Tuning a minibinder against protease production enhancer protein

This site on protease production enhancer protein, from Alphaproteobacteria, poses a mixed chemical problem. Acidic side chains lie near a nonpolar patch, while arginines and a lysine put positive charge elsewhere on the surface. A binder has to cover these regions while making up for the water it strips from their polar groups.

The target sequence: MTAFLIVDDHPLFREALQSAIHRDYPDAVIEEAGSIDLAHEKLASGLDVDLALVDLSMPDTQGFDGLLRLRTAFPRLPLAVVSAMEDPRIVREALTYGIAGFIPKSSRREELGKAIGDIMAGLVYVPEGIEAAEPADQTRTDLVTKLKTLTPQQMRVLQMLRQGLLNKQIAYELGVGETTVKAHVSEILRKLGVYSRTQAVIEAGRIDFSEVLGEDAKA

The starting 64-residue minibinder: SARRFTREDAQRVFASMTMAEKKAWFGEDYDDDDEDDEANEAKFAANLRKIRRFHLVQLAKAAQ

This is the structural model for those sequences.
């Protein structure tokens, strides 16, 4: 179940955000805080949310100090800014704090919903006319390229995984400790972009190893 | 229409995480279970929300 925290001291704007969220996330849990201090208290008490929408213009803050407090105290919490301040210099400065988006409070309800949806899908949202880095999905590298990043020893270990050998058996074959084999297996999974031995075997089976080794094995 | 963060997206993000990142986000006692696919799938499913959060934070850092 998706959960949001709205940090804003204007009840009518909080209602607009809730309405925009519930159009696309009708079952979302929406938590509210009318100040940075209250937001901090709720988060420190273990409030578990997927995105915090933080207003820059609140009575208990000056400039970016409220945003910075939350950024530094909760480094694993995605933050987006909602603000009436649309000056590009303000937007660019806010981006230097590692935020997932900057949403103008002047946005229409449909635009609020789109901005939140884009952020939750992994796009950094900024107002039109502001350059933001397009999200790079580095996990979609093709299999042949991934296989070429393996060391010769890692290729050997991958072949043993495909044969169904366990880490203890691989360790015996290589004359090393199981901890060394586990480190090799973990690195192979990461390089192939998979998270299990079964996935690694399936992924590697898609490409004929003789093509990969043929170019590198001419010695 | 709007792009969605799919289960397939989450699988790719999860697979890209280092062990240090997995421990930071899922808990210090987290470890992979590379010999038990059912256990690994359960760990993935239990952490879906945190995997999305990790992805969002990483993209925000890249945009700094």
């Amino acid at each position: 179940m998706t959960a949001f925290l709205i940090v804003d001291d204007h009840p009518l704007f909080r209602e607009a955000l809730q309405s925009a969220i519930h159009r696309d996330y009708p079952d979302a849990v929406i938590e509210e805080a009318g100040s940075i201090d209250l937001a901090h208290e709720k988060l420190a008490s273990g409030l578990d949310v997927d995105l915090a929408l933080v207003d820059l213009s609140m009575p208990d803050t000056q400039g970016f100090d409220g945003l910075l407090r939350l950024r530094t105290a909760f480094p694993r919490l995605p933050l987006a800014v909602v603000s009436a301040m649309e000056d590009p210099r303000i937007v660019r400065e806010a981006l230097t704090y590692g935020i997932a988006g900057f949403i103008p409070k002047s946005s229409r309800r449909e635009e609020l919903g789109k901005a939140i949806g884009d952020i939750m899908a992994g796009l950094v949202y900024v107002p039109e006319g502001i350059e933001a880095a397009e999200p790079a999905d580095q996990t979609r590298t093709d299999l042949v390229t991934k296989l070429k990043t393996l060391t010769p020893q890692q290729m050997r270990v991958l072949q043993m995984l495909r044969q169904g050998l366990l880490n203890k058996q691989i360790a015996y074959e290589l004359g090393v400790g199981e901890t060394t084999v586990k480190a090799h297996v973990s690195e192979i999974l990461r390089k192939l972009g998979v998270y299990s031995r079964t996935q690694a075997v399936i992924e590697a089976g898609r490409i004929d190893f003789s093509e990969v080794l043929g170019e590198d094995a001419k010695a | 229409s709007a792009r969605r963060f799919t289960r397939e997206d989450a699988q790719r993000v999860f697979a890209s995480m280092t062990m240090a990142e997995k421990k930071a986000w899922f808990g210090e006692d987290y470890d992979d279970d590379d010999e038990d696919d059912e256990a690994n799938e359960a760990k993935f499913a239990a952490n879906l929300r945190k995997i999305r959060r990790f992805h969002l934070v990483q993209l925000a850092k890249a945009a700094q």

All structures here, and all gains, losses and ties, are computed estimates rather than measurements. Each mutant is built on and compared with the best design so far, called the template. Substitutions always refer to the binder.

What does D9Y/D34E do, changing the first helix and a loop together?

Result: The mutant is predicted to bind more weakly. In the template, D9 forms a salt bridge with target R140, while D34 hydrogen-bonds to target N167 and touches V185. The mutant cannot be placed reliably, and neither substitution can be blamed alone.

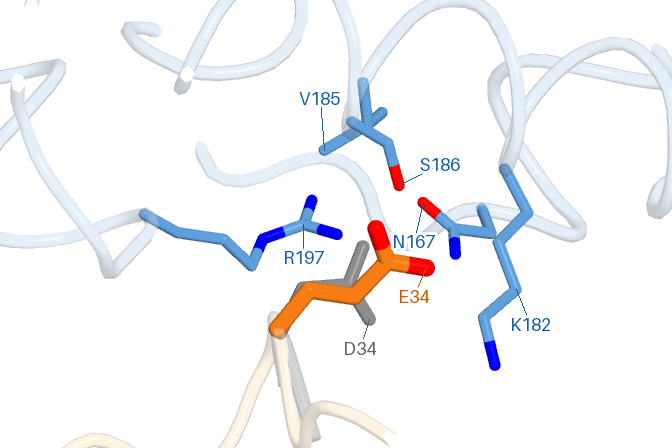
D34E overlaid on the earlier pose, with the old side chain gray, the new one orange, and target N167, K182, V185, S186 and R197 blue. Each close-up shows one of several predicted models, with close polar atoms joined by dashes; the description keeps to bonds found in a majority of the models.

How does W25R fare in the second helix?

Result: Predicted binding is greatly reduced. The tryptophan lies against target R76, so an arginine here would bring two positive charges together. Repulsion may contribute, though there is no dependable model of the new contacts.

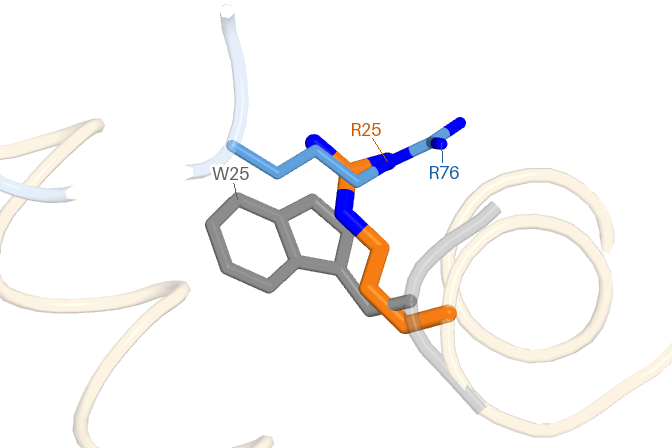
W25R beside target R76.

What about R53W in the third helix?

Result: It scores far below the template. Binder R53 makes salt bridges with target D48 and D50, hydrogen-bonds to the backbone of V49 and rests against P78. The mutant's pose is uncertain, but a neutral ring cannot supply that charge pairing.

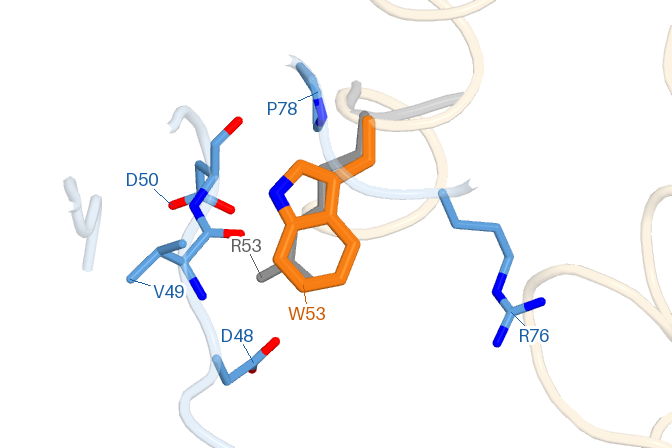
R53W overlaid on the earlier pose, near target D48, V49, D50 and P78.

Farther along that helix, what does L59M do?

Result: This mutant is predicted to bind more tightly and becomes the template. Leucine touches target G122 and P135, whereas the more flexible methionine touches only G122 in this model. Elsewhere, binder L56 gains contact with target I119, and binder R3 loses both a hydrogen bond to target A121 and its closeness to the like-charged R140. The benefit may come from these indirect adjustments.

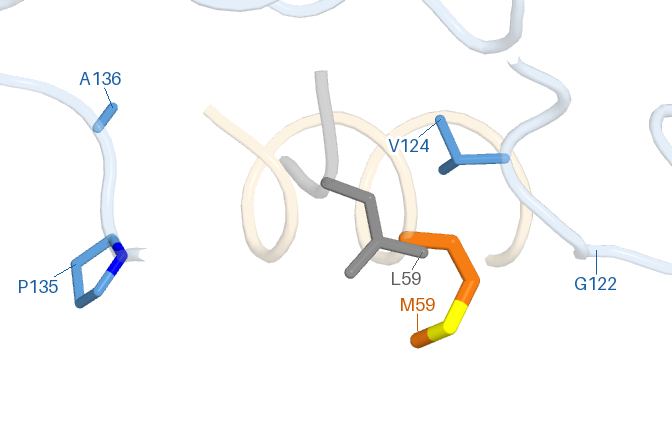
L59M among target G122, V124, P135 and A136.

How does a smaller polar residue, R53N, compare?

Result: Predicted binding falls sharply. Asparagine can form hydrogen bonds, but it lacks the length and charge with which arginine engages target D48 and D50. That probably explains the drop, although no trustworthy pose emerges.

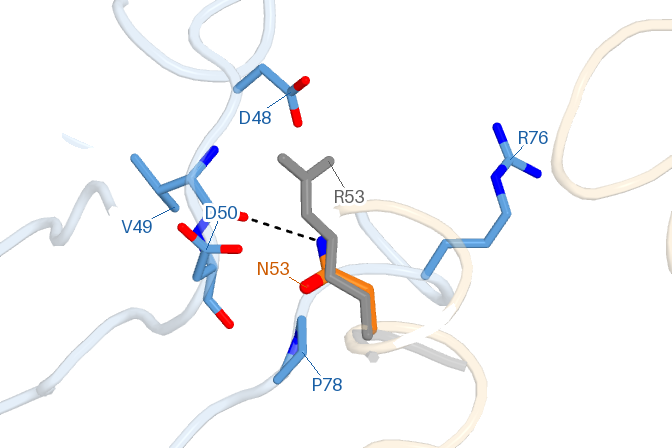
R53N with target D48, V49, D50 and P78.

What happens with A24D in the second helix?

Result: Predicted binding is improved, and A24D joins L59M in the template. Alanine only grazes target R76, while aspartate forms a salt bridge with it. This added charge pair is the likely source of the gain.

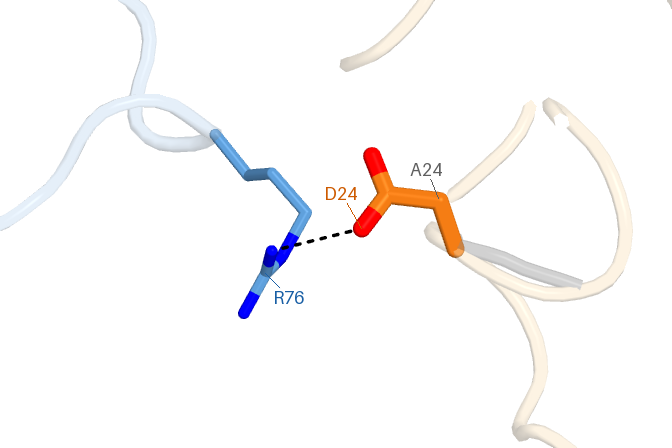
A24D beside target R76, with the old binder overlaid on the new pose.

What is the effect of L56Q in the third helix?

Result: The mutant scores far below the template. Leucine sits against target P78, I119 and M120, and glutamine keeps only P78. A polar amide seems a poor match for this nonpolar patch.

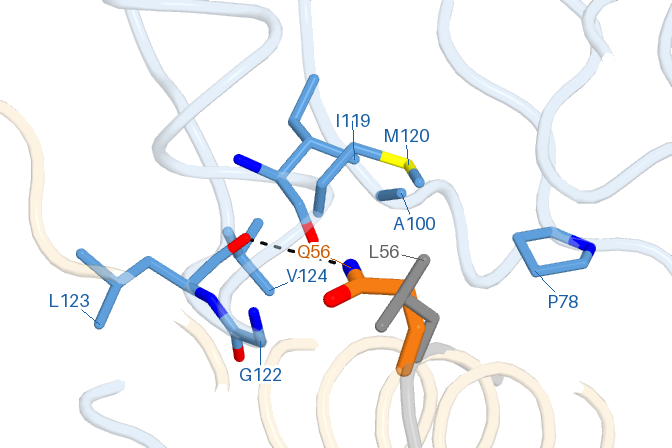
L56Q near target P78, I119 and M120.

Where does the hydrophobic substitution R53I rank?

Result: It is predicted to bind much more weakly. Isoleucine still touches target D50 and P78, but the salt bridges to D48 and D50 and the hydrogen bond to V49 disappear. Occupying the space is apparently not enough.

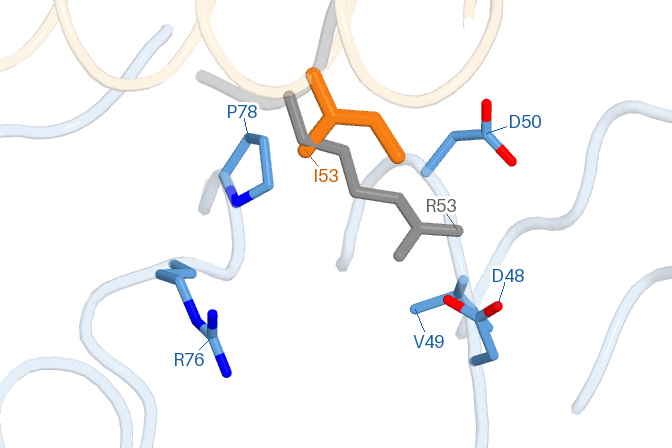
R53I with target D48, V49, D50 and P78.

And the small side chain of L56S?

Result: Predicted binding is greatly reduced. Like glutamine, serine retains target P78 and loses I119 and M120. Two polar residues of different sizes give up the same contacts, which suggests that the position needs nonpolar bulk.

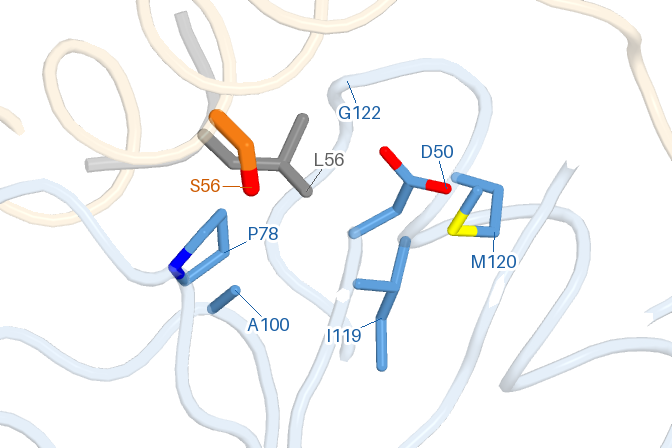
L56S near target P78, I119 and M120.

What comes of A42R/L56I, both in the third helix?

Result: The pair scores above the template, and both substitutions are carried forward. Isoleucine keeps leucine's contacts with target P78, I119 and M120, and binder A60 gains contact with target A100. Binder position 42 has no lasting contact with the target as either alanine or arginine. Better packing is plausible, but the credit cannot be assigned to either substitution alone.

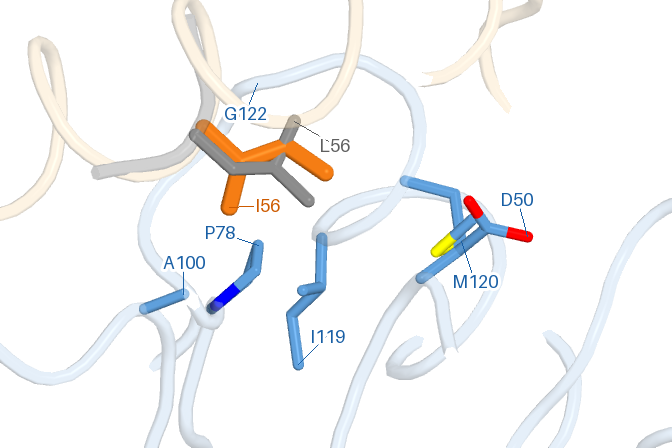
L56I near target P78, A100, I119 and M120.

How do two asparagines, R49N/A60N, affect that helix?

Result: The mutant is predicted to bind far more weakly. Binder N49 keeps a hydrogen bond to the backbone of target M1 but loses arginine's salt bridges to D48 and D50. Binder N60 adds a hydrogen bond to the backbone of target A100, while binder I56 loses target I119. Lost charge pairing and disturbed packing could both contribute.

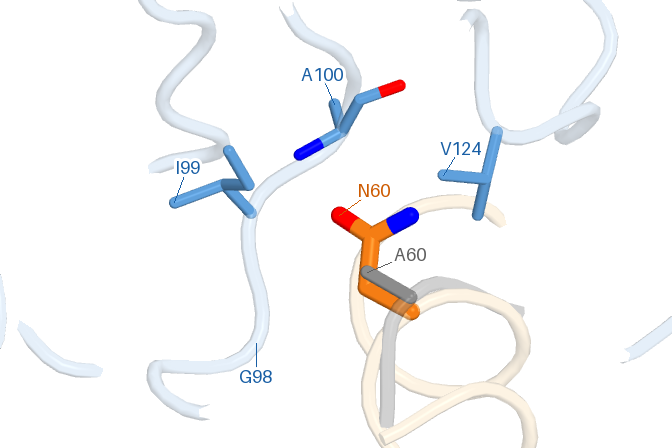
A60N among target G98, I99, A100 and V124.

What if two neighbors trade places, as in D24W/W25D?

Result: Predicted binding is reduced. Target R76 still has a tryptophan against it and an aspartate as a salt-bridge partner, now supplied from the opposite positions. The geometry of the pair seems to matter as well as its chemistry.

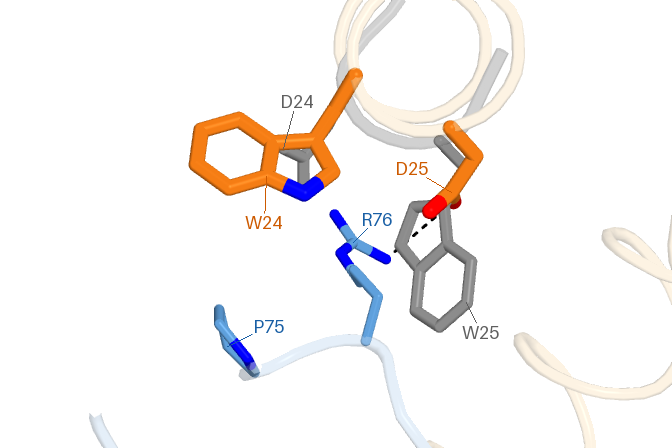
D24W/W25D beside target P75 and R76.

How does F14W/W25K fare, with a change in each of the first two helices?

Result: It scores far below the template. Binder F14 rests on target Y195, a contact that the larger tryptophan does not maintain. Binder K25 still touches target R76 but sets a positive charge beside it. This echoes W25R, though either substitution could add to the loss.

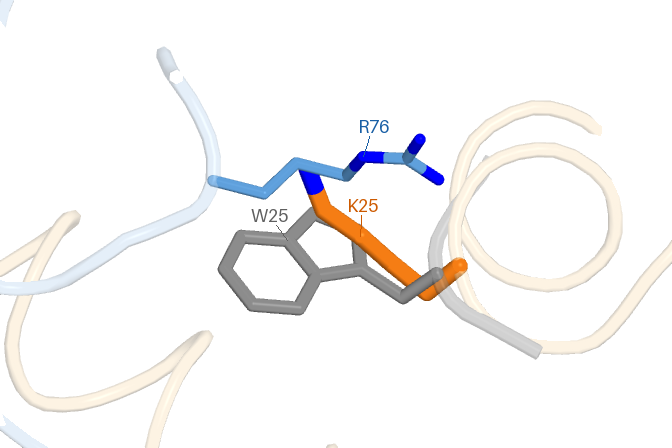
W25K beside target R76.

What does W25D do on its own?

Result: Predicted binding is greatly reduced. Aspartate gains a salt bridge to target R76 but gives up tryptophan's packing. Since both positive and negative replacements fare badly, loss of the broad aromatic face is the likeliest common cause. The milder drop for D24W/W25D, which keeps a ring against R76, fits that reading.

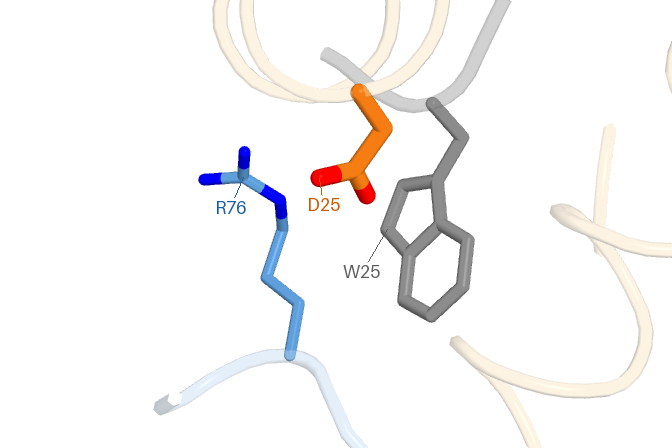
W25D beside target R76.

What follows from shortening a loop side chain with E35D?

Result: Predicted binding is essentially unchanged, and the template keeps E35. Glutamate touches target L166, hydrogen-bonds to the backbone of N167 and pairs with R197, whereas aspartate holds no persistent contact. The contacts do not explain why this costs so little.

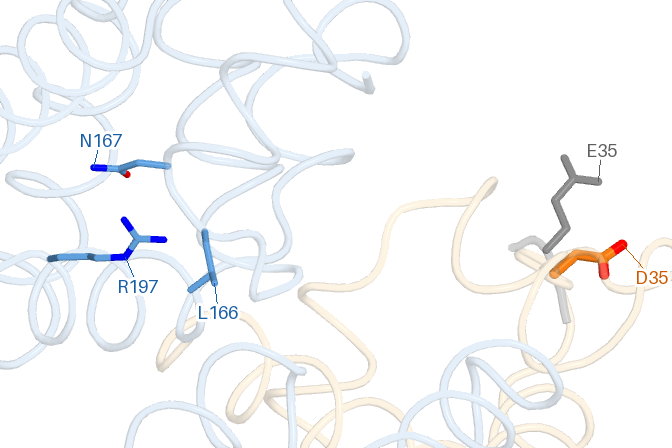
E35D near target L166, N167 and R197.

How does histidine perform in R53H?

Result: The mutant is predicted to bind much more weakly. Histidine hydrogen-bonds to target D50 and touches P78, but forms neither of arginine's salt bridges. Shorter and mostly uncharged at neutral pH, it probably falls short for the same reason as the other replacements here.

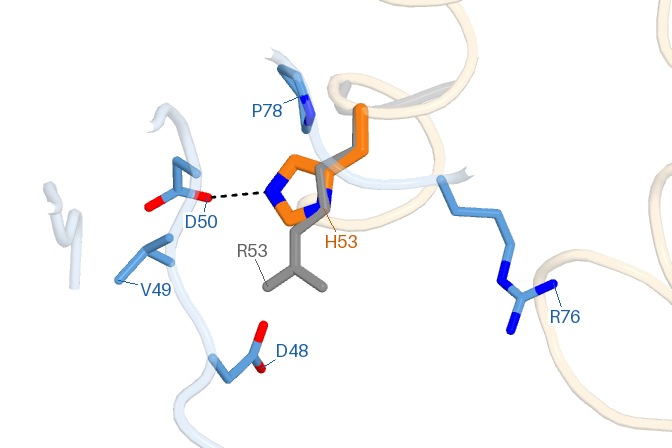
R53H near target D48, V49, D50 and P78, with the old binder overlaid on the new pose.

What does adding a hydroxyl with A15S do in the first helix?

Result: It scores about level with the template and is not kept. Alanine lies against target G193 and V194, while serine finds no stable partner and the binder shifts its pose. The lost contacts do not account for the tie.

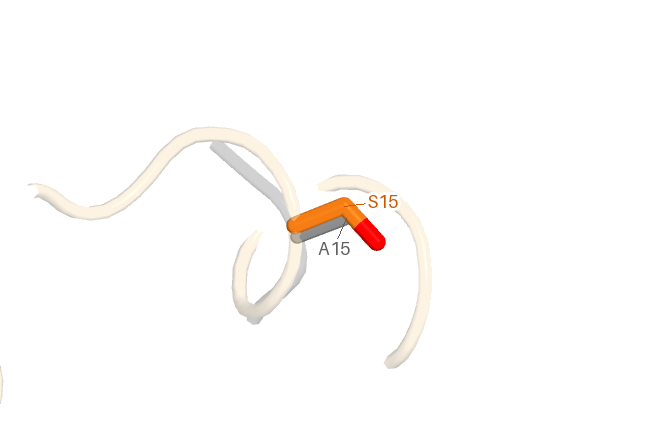
A15S with the old binder overlaid on the new pose and no target residue close enough to draw.

The best design in the series carries A24D/A42R/L56I/L59M. It is predicted to bind far more tightly than the start, and its interface is modelled with confidence.

Its sequence: SARRFTREDAQRVFASMTMAEKKDWFGEDYDDDDEDDEANERKFAANLRKIRRFHIVQMAKAAQ

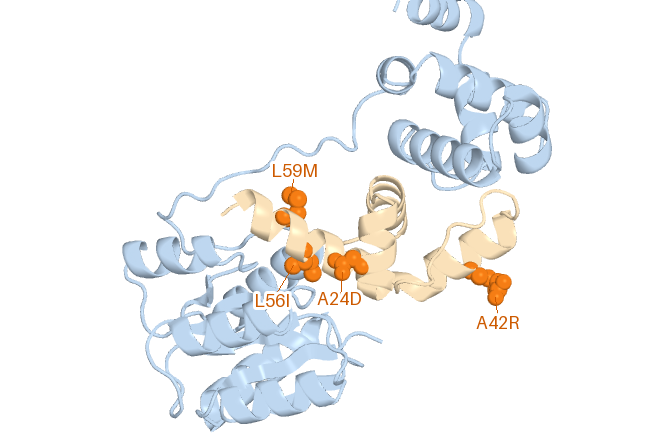
The whole final complex, with the target pale blue, the binder pale orange and the side chains of A24D/A42R/L56I/L59M as orange spheres.

The predictions favor a third helix that combines positive charge with nonpolar packing. Binder position 53 calls for arginine to reach target D48 and D50, since aromatic, aliphatic and polar replacements all score far lower. Binder R49 engages the same acids, though it is never varied alone. Position 56 suits isoleucine or leucine against target P78, I119 and M120, and polar residues are best avoided there. Methionine is preferred to leucine at binder position 59.

In the second helix, the predictions favor aspartate at 24 and tryptophan at 25, in that order, giving target R76 both a countercharge and an aromatic face. Avoid trading that ring for a charge of either sign. The binder's first helix and acidic loop also meet the target, around Y195, N167 and R197, but the small changes at binder positions 15 and 35 make little predicted difference. The clearest priorities are arginine at 53, nonpolar bulk at 56, and the aspartate and tryptophan at 24 and 25.